# Minibinder variants against the endonuclease VapC

The binder covered a largely acidic surface of the bacterial tRNA(fMet)-specific endonuclease VapC, where glutamates and aspartates on helices and loops lay alongside a few hydrophobic side chains. All structures and changes in binding described here were predicted by computation, not measured.

Target sequence: MRVFDASSIIYGWDNYPIQMFPRLWLWLEDEIAAGRVGIPEVAYDEVGHMSPDCHAWLKAAHVQVIDITEATLQAASAIKDMLGVQADAYHADGVDENDLLVIACASVHGHELVSDEKEQPVLPQNKKRYKIPAVCKQPGVMVPCANFLGYLKASNAVF

Starting binder, 78 residues: MSINEDNPTLEELMDYVRELAGDRGIFDPAQFAEFRRLFRVYLSKRLDSDFYVNAQMERARRADGTYDVLGLLERFAR

Predicted structure:
């Protein structure tokens, strides 16, 4: 299964509008119906706040919303410790709490993550500035991560 | 009600809710105010974040101003 964060699904919604790309969204609806696509609960809620029309489409398509469990909280806490973030002291340029929960959700379930957060070919010295793709590559995380366009290219689908 | 207030477990919280509100597990605002402190302790031991705790509290809130606290807790048990 591939799970989407808010950045990736909103990127698709904004840059490939359904009125101009109806076959893309019909294809994605079929992927959702097949159980190959899901969204972590915190990312689904974030889409609801940032892009209500995108959220309404996901709801109408019956996307699998993946719950945050005790295992997910434990994994998120371990990633938070690795980054050196204490309490609410997230760096503005790095992952926030929702990002930790999204990565942890993918990690505990063995899912691949789709995120449009920026890649960091040169890692910052301060781990608190790591974005989602950099965190996913860390030892003890090892979550496969691609952006929305990378997801589409890997699908070999034709619209 | 016997809960370890310094380190409540998920099972203890669910039993607490069932004892006060039965199998529906719906709290009024007064019951929720007492529960909120215990649930904050539970979550902080797992992910130390006031933002996440407050978001989960809001997620439990129903349109009529009551709180579906058992439904909230059951999601963590999955």
């Amino acid at each position: 299964m591939r799970v989407f964060d808010a950045s990736s699904i909103i990127y698709g919604w904004d840059n490939y509008p359904i009125q101009m790309f109806p076959r893309l969204w019909l294809w994605l609806e079929d992927e959702i119906a097949a159980g190959r696509v899901g969204i972590p609960e915190v990312a689904y809620d974030e889409v609801g706040h940032m892009s209500p029309d995108c959220h309404a489409w996901l709801k109408a398509a019956h996307v699998q919303v993946i719950d945050i469990t005790e295992a997910t909280l434990q994994a998120a806490s371990a990633i938070k410790d690795m980054l050196g973030v204490q309490a609410d002291a997230y760096h503005a340029d790095g992952v926030d709490e929702n990002d930790l929960l999204v990565i942890a959700c993918a990690s505990v379930h063995g899912h691949e993550l789709v995120s449009d957060e920026k890649e960091q070919p040169v890692l910052p010295q301060n781990k608190k500035r790591y974005k989602i793709p950099a965190v996913c590559k860390q030892p003890g995380v090892m979550v496969p991560c691609a952006n929305f366009l990378g997801y589409l290219k890997a699908s070999n689908a034709v619209f | 009600m016997s809960i370890n207030e310094d380190n409540p477990t998920l099972e203890e919280l669910m039993d607490y809710v069932r004892e006060l509100a039965g199998d529906r597990g719906i709290f009024d605002p007064a019951q929720f105010a007492e529960f909120r402190r215990l649930f904050r302790v539970y979550l902080s031991k797992r992910l130390d974040s006031d933002f996440y705790v407050n978001a989960q509290m809001e997620r439990a809130r129903r349109a009529d101003g009551t709180y579906d606290v058992l439904g909230l807790l059951e999601r963590f048990a999955r």

Each candidate was made by editing the best binder so far, called the incumbent, and was compared with it.

## 1. Positions 10, 43 and 59

A quick pass on L to F at position 10, L to V at position 43 and R to K at position 59 predicted little change in binding. F10 lost the leucine's packing on target E70, while V43 settled against target L73. K59 kept the salt bridges to target E41 and D45, suggesting that either positive side chain could serve there. The edits were not kept.

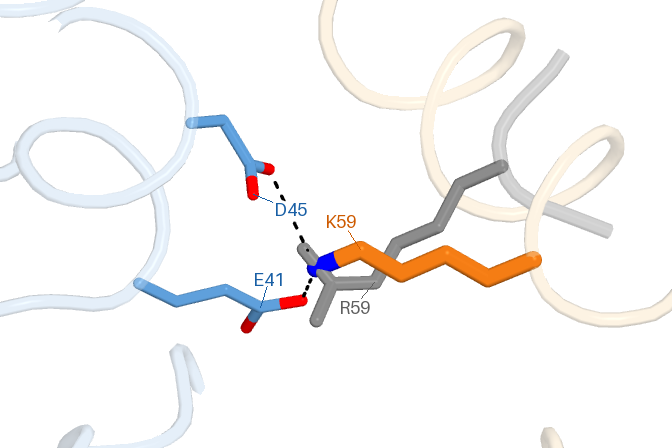
R to K at position 59 beside target E41 and D45, with the old side chain gray, the new one orange and target residues blue. The close-ups each come from a single predicted structure, whose polar contacts are dashed; the text counts only contacts that most of the models share.

## 2. Position 49

On the matter of S to F at position 49, predicted binding suffered. S49, in the loop between binder helices 2 and 3, had hydrogen-bonded to target D88 and E97. The candidate could not be placed reliably, so its contacts were unknown, but a bulky ring unable to make those bonds probably suited the site poorly. Serine stayed.

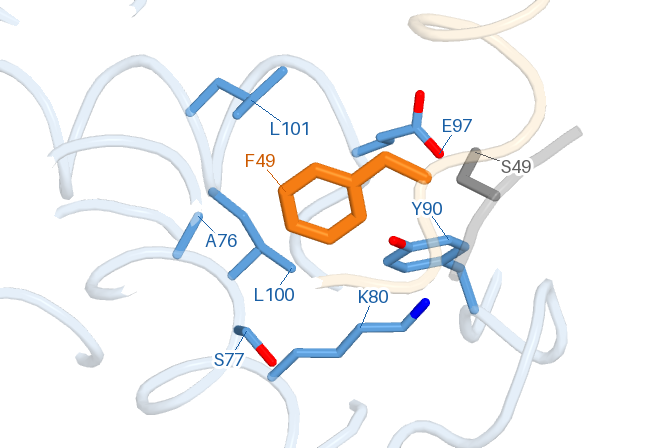
S to F at position 49, with target residues including K80, Y90 and E97.

## 3. Positions 46, 75 and 76

Carrying R to V at position 46, R to F at position 75 and F to D at position 76, the binder was predicted to bind worse than the incumbent. R46 had formed a salt bridge with target E70, while R75 and F76 had rested on target D67 and L73, respectively. No dependable pose emerged. Removing two positive charges and adding a negative one may have hurt on this acidic surface, but no edit could be blamed alone. All were dropped.

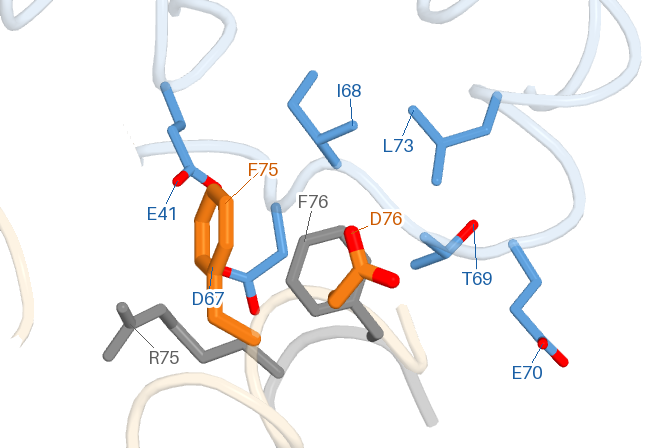
F to D at position 76 and R to F at position 75, laid onto the incumbent's pose near target D67, E70 and L73.

## 4. Position 10

As long as L to I at position 10 was included, the binder was expected to track the incumbent closely. In helix 1, L10 had lain against target E70, which I10 only grazed. That contact apparently mattered little, and leucine remained.

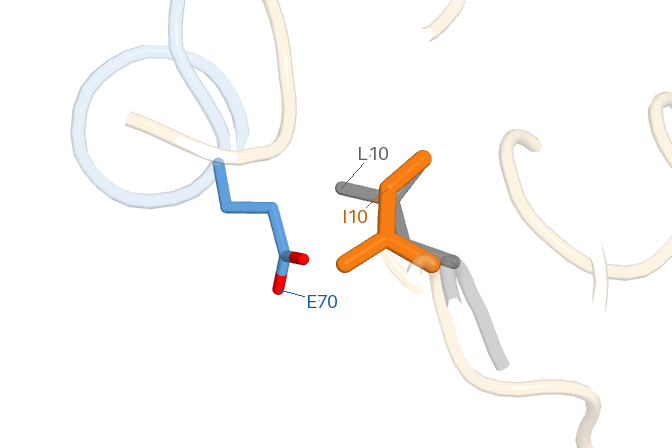
L to I at position 10 beside target E70.

## 5. Position 51

The variant with F to R at position 51 was predicted to bind far more avidly than the incumbent. In helix 3, F51 had skimmed target E97 and N98, and R51 made similarly faint contact with target D88 and E97. Elsewhere, binder R75 gained a salt bridge to target E41, while contacts around the binder's loop shifted. The direct contacts did not explain so large a gain, though a polar side chain plausibly suited these acidic surroundings better than an oily ring. This candidate became the incumbent.

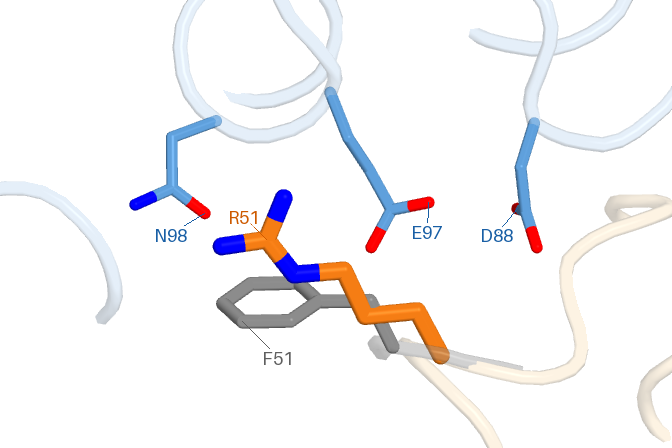
F to R at position 51 near target D88, E97 and N98.

## 6. Position 46

A quick pass on R to D at position 46 predicted weaker binding. In helix 2, R46 had paired with target E70 and leaned on target L73. D46 touched target L73 and S77 but lost the salt bridge. Although binder D48 gained one with target K80, another carboxylate near the target's acids was probably unfavorable. The edit was discarded.

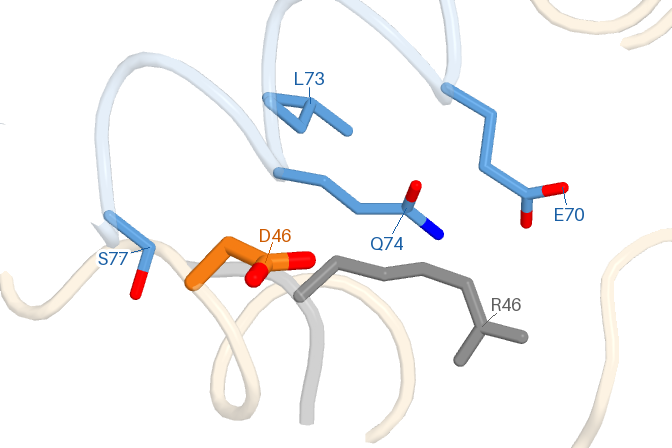
R to D at position 46 with target E70, L73, Q74 and S77.

## 7. Positions 10, 52 and 59

With L to N at position 10, Y to F at position 52 and R to K at position 59, computed binding was essentially unaffected. N10 scarcely reached target E70. F52 kept the tyrosine's contact with target L73, lost target L101 and made a backbone hydrogen bond to target E97. K59 formed salt bridges with target E41 and D45, where arginine had paired only with the former. Opposing effects could have cancelled, and the incumbent stood.

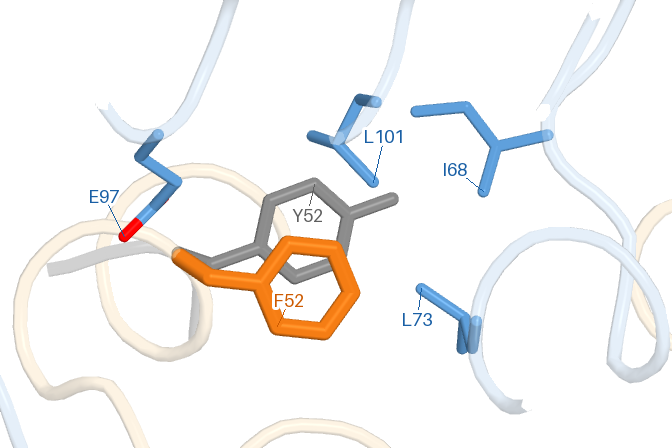
Y to F at position 52 among target I68, L73, E97 and L101.

## 8. Position 78

Carrying R to N at position 78, the binder was modelled to bind like the incumbent. This terminal residue gave up its salt bridge with target D67 for glancing contact with target D67 and T69, and binder R75 lost its bridge to target E41. Neither pairing seemed essential, perhaps because water competes well for charges near a chain end. R78 was retained.

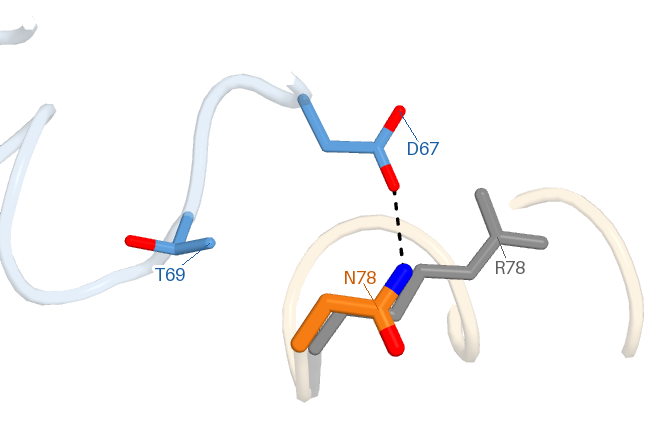
R to N at position 78 beside target D67 and T69.

## 9. Positions 43, 48 and 49

With L to V at position 43, D to E at position 48 and S to P at position 49 included, the binder was expected to fall far short of the incumbent. L43 had only brushed target L73, but the D48 backbone had hydrogen-bonded to target K80, and S49 to target E97. The candidate's placement was uncertain. Proline restricts the backbone and donates no hydrogen bond, so it may have disrupted the loop, although its effect was not isolated. Nothing was carried forward.

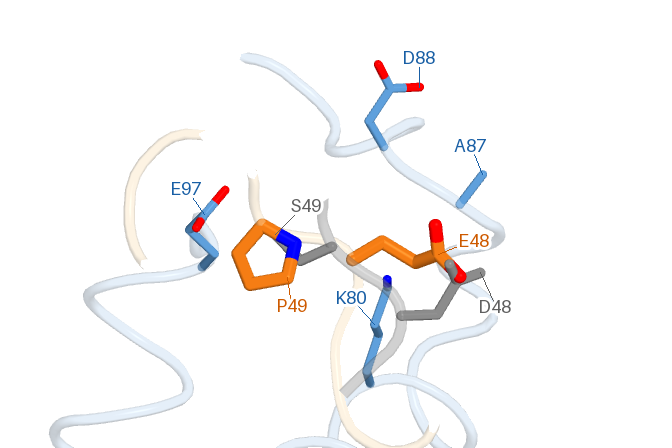
D to E at position 48 and S to P at position 49, with target K80, A87, D88 and E97.

## 10. Position 46

The variant with R to Y at position 46 was predicted to bind more avidly than the incumbent. Y46 gave up the salt bridge to target E70 and lay across target L73 and Q74. Nearby, binder L47 regained target L101, and binder D48 formed a salt bridge with target K80. A broad ring against the target helix, with these loop adjustments, apparently outweighed the lost charge pair. Y46 was adopted.

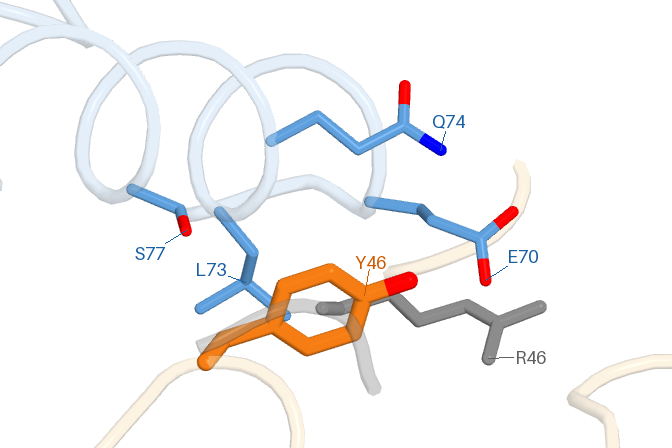
R to Y at position 46 with target E70, L73, Q74 and S77.

## 11. Positions 10, 43 and 47

A quick pass on L to R at position 10, L to V at position 43 and L to Y at position 47 predicted much weaker binding. R10 gained a salt bridge to target E70, and V43 pressed on target L73. In the loop, Y47 kept the leucine's contacts with target L73, E97 and L101 and added target A76, S77 and L100. However, binder Y46 lost target L73, and binder D48 lost its bridge to target K80. The larger ring may have displaced its neighbors, though the edits were not separated. The candidate was set aside.

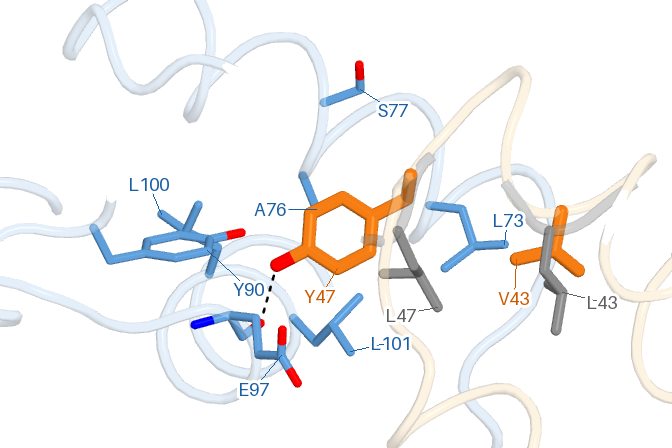
L to Y at position 47 and L to V at position 43, with target residues including L73, E97 and L101.

## 12. Position 52

On the matter of Y to F at position 52, predicted binding improved. In helix 3, Y52 had touched target V42, I68 and L101, and F52 kept the first two. No new contact explained the gain, but removing a hydroxyl from hydrophobic surroundings may have lowered the cost of shedding water. The same edit in candidate 7 had come with two others and a different incumbent, which could account for that tie. F52 was carried forward.

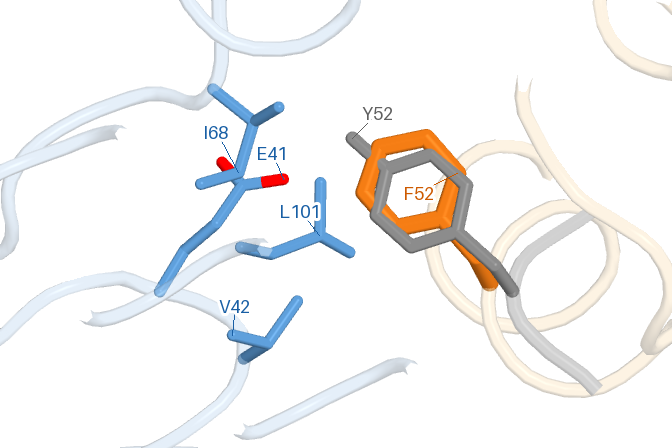
Y to F at position 52 among target E41, V42, I68 and L101.

## 13. Positions 51, 52 and 59

Carrying R to W at position 51, F to Y at position 52 and R to L at position 59, the binder was predicted to bind far worse than the incumbent. R51 had held no lasting contact, whereas W51 met target N98. Y52 added a hydrogen bond to target E41, but L59 lost the arginine's salt bridges to target E41 and D67. The new ring, the restored hydroxyl and the lost charge pairs could each have contributed. None of the edits was kept.

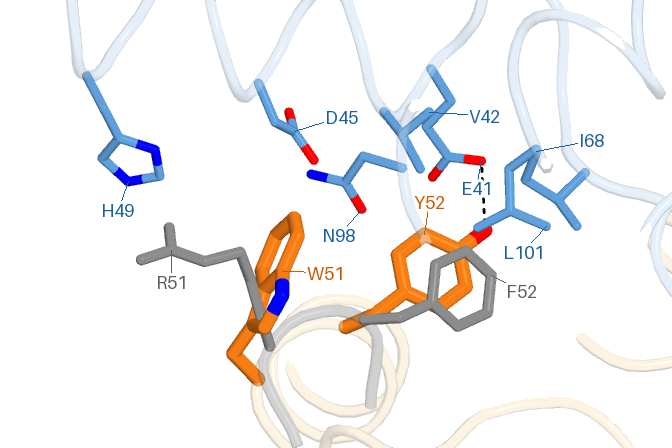
F to Y at position 52 and R to W at position 51, with target residues including E41, V42, I68 and N98.

## 14. Positions 49, 51 and 76

As long as S to H at position 49, R to W at position 51 and F to H at position 76 were included, the binder was expected to underperform the incumbent. H49 touched target E97 without the serine's hydrogen bond, and W51 again reached target N98. H76 traded packing on target T69 and L73 for a hydrogen bond to the backbone of target I68. Rings at positions 49 and 51 had been disfavored before, making them plausible but unproven causes. The incumbent held.

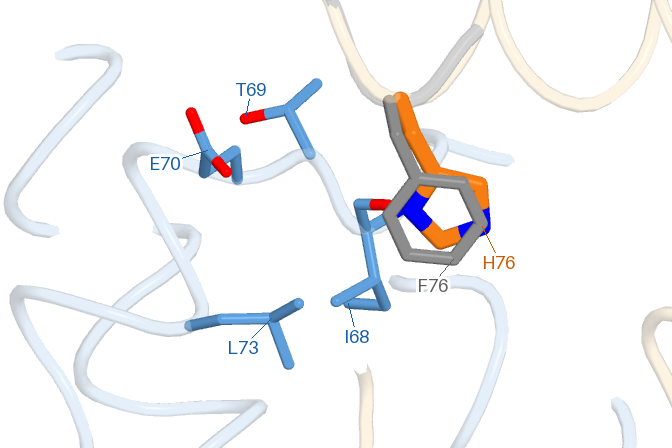
F to H at position 76 beside target I68, T69, E70 and L73.

## 15. Position 76

The variant with F to M at position 76 was predicted to bind about as well as the incumbent. In helix 4, M76 lost the ring's contacts with target T69 and L73 but preserved the backbone-to-backbone hydrogen bond with target E70. The ring therefore seemed dispensable, though methionine was not adopted.

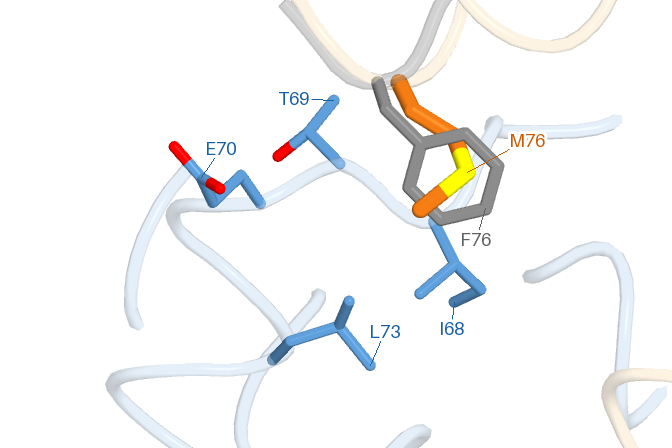
F to M at position 76 beside target I68, T69, E70 and L73.

## 16. Position 51

A quick pass on R to N at position 51 predicted a neutral effect on binding. Neither side chain touched the target consistently, and binder S49 lost its hydrogen bond to target E97 without evident cost. The tie suggested that candidate 5 owed more to removing phenylalanine than to adding charge. R51 stayed.

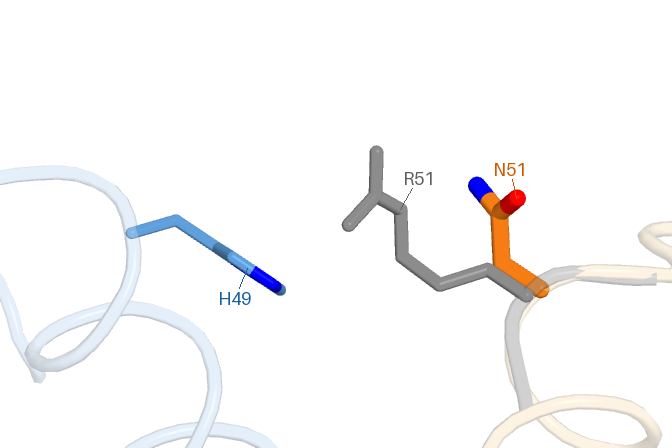
R to N at position 51, with target H49.

## 17. Positions 48, 49 and 76

With D to S at position 48, S to Q at position 49 and F to R at position 76, modelled binding improved. D48 had formed a salt bridge with target K80 but sat close to the like charge of target E97. S48 hydrogen-bonded to both and to the backbone of target A87. Q49 reached target D88 with a hydrogen bond and rested against target Y90 and E97. R76 exchanged the ring's packing for a salt bridge to target E41 and a hydrogen bond to the backbone of target I68. Each edit plausibly suited the acidic surface, but their shares were unknown. All three were kept.

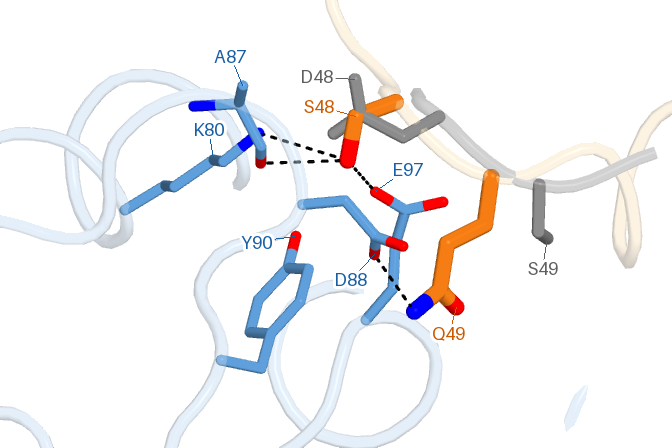
D to S at position 48 and S to Q at position 49, with target K80, A87, D88, Y90 and E97.

## What the predictions favored

Candidate 17 was the best design overall, predicted to bind far better than the start. It carried Y46, S48, Q49, R51, F52 and R76.

Final sequence: MSINEDNPTLEELMDYVRELAGDRGIFDPAQFAEFRRLFRVYLSKYLSQDRFVNAQMERARRADGTYDVLGLLERRAR

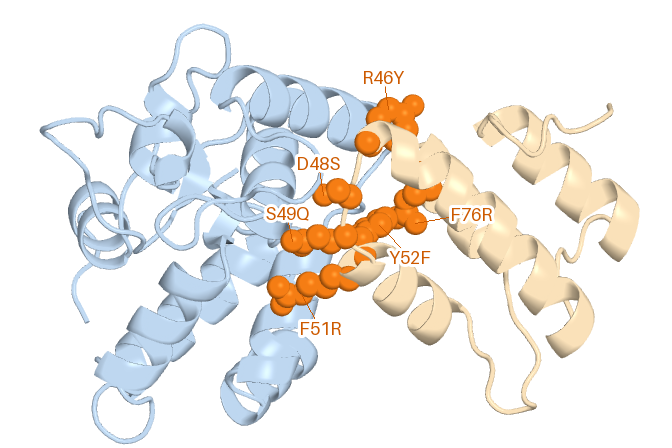
The final complex, with the target pale blue, the binder pale orange and side chains that differ from the start as orange spheres.

The predictions favored a hydrophobic center, with binder Y46 and L47 on target L73 and binder F52, free of a hydroxyl, against target V42 and I68. Around it they favored polar side chains: neutral hydrogen-bonding ones at binder positions 48 and 49, arginine or asparagine at 51, and positive ones at 59 and 76 facing target E41. Support for L47, S48, Q49, R59 and R76 came only from combined edits. Binder Y42 and the backbone at position 76 held target E70, while binder positions 10 and 78 tolerated change.

The predictions disfavored aspartate at binder position 46 and phenylalanine at 49 or 51. Less certainly, they argued against tyrosine at 47, proline or histidine at 49, tryptophan at 51, leucine at 59 and aspartate at 76. Matching each side chain to its surroundings appeared to matter more than adding contacts.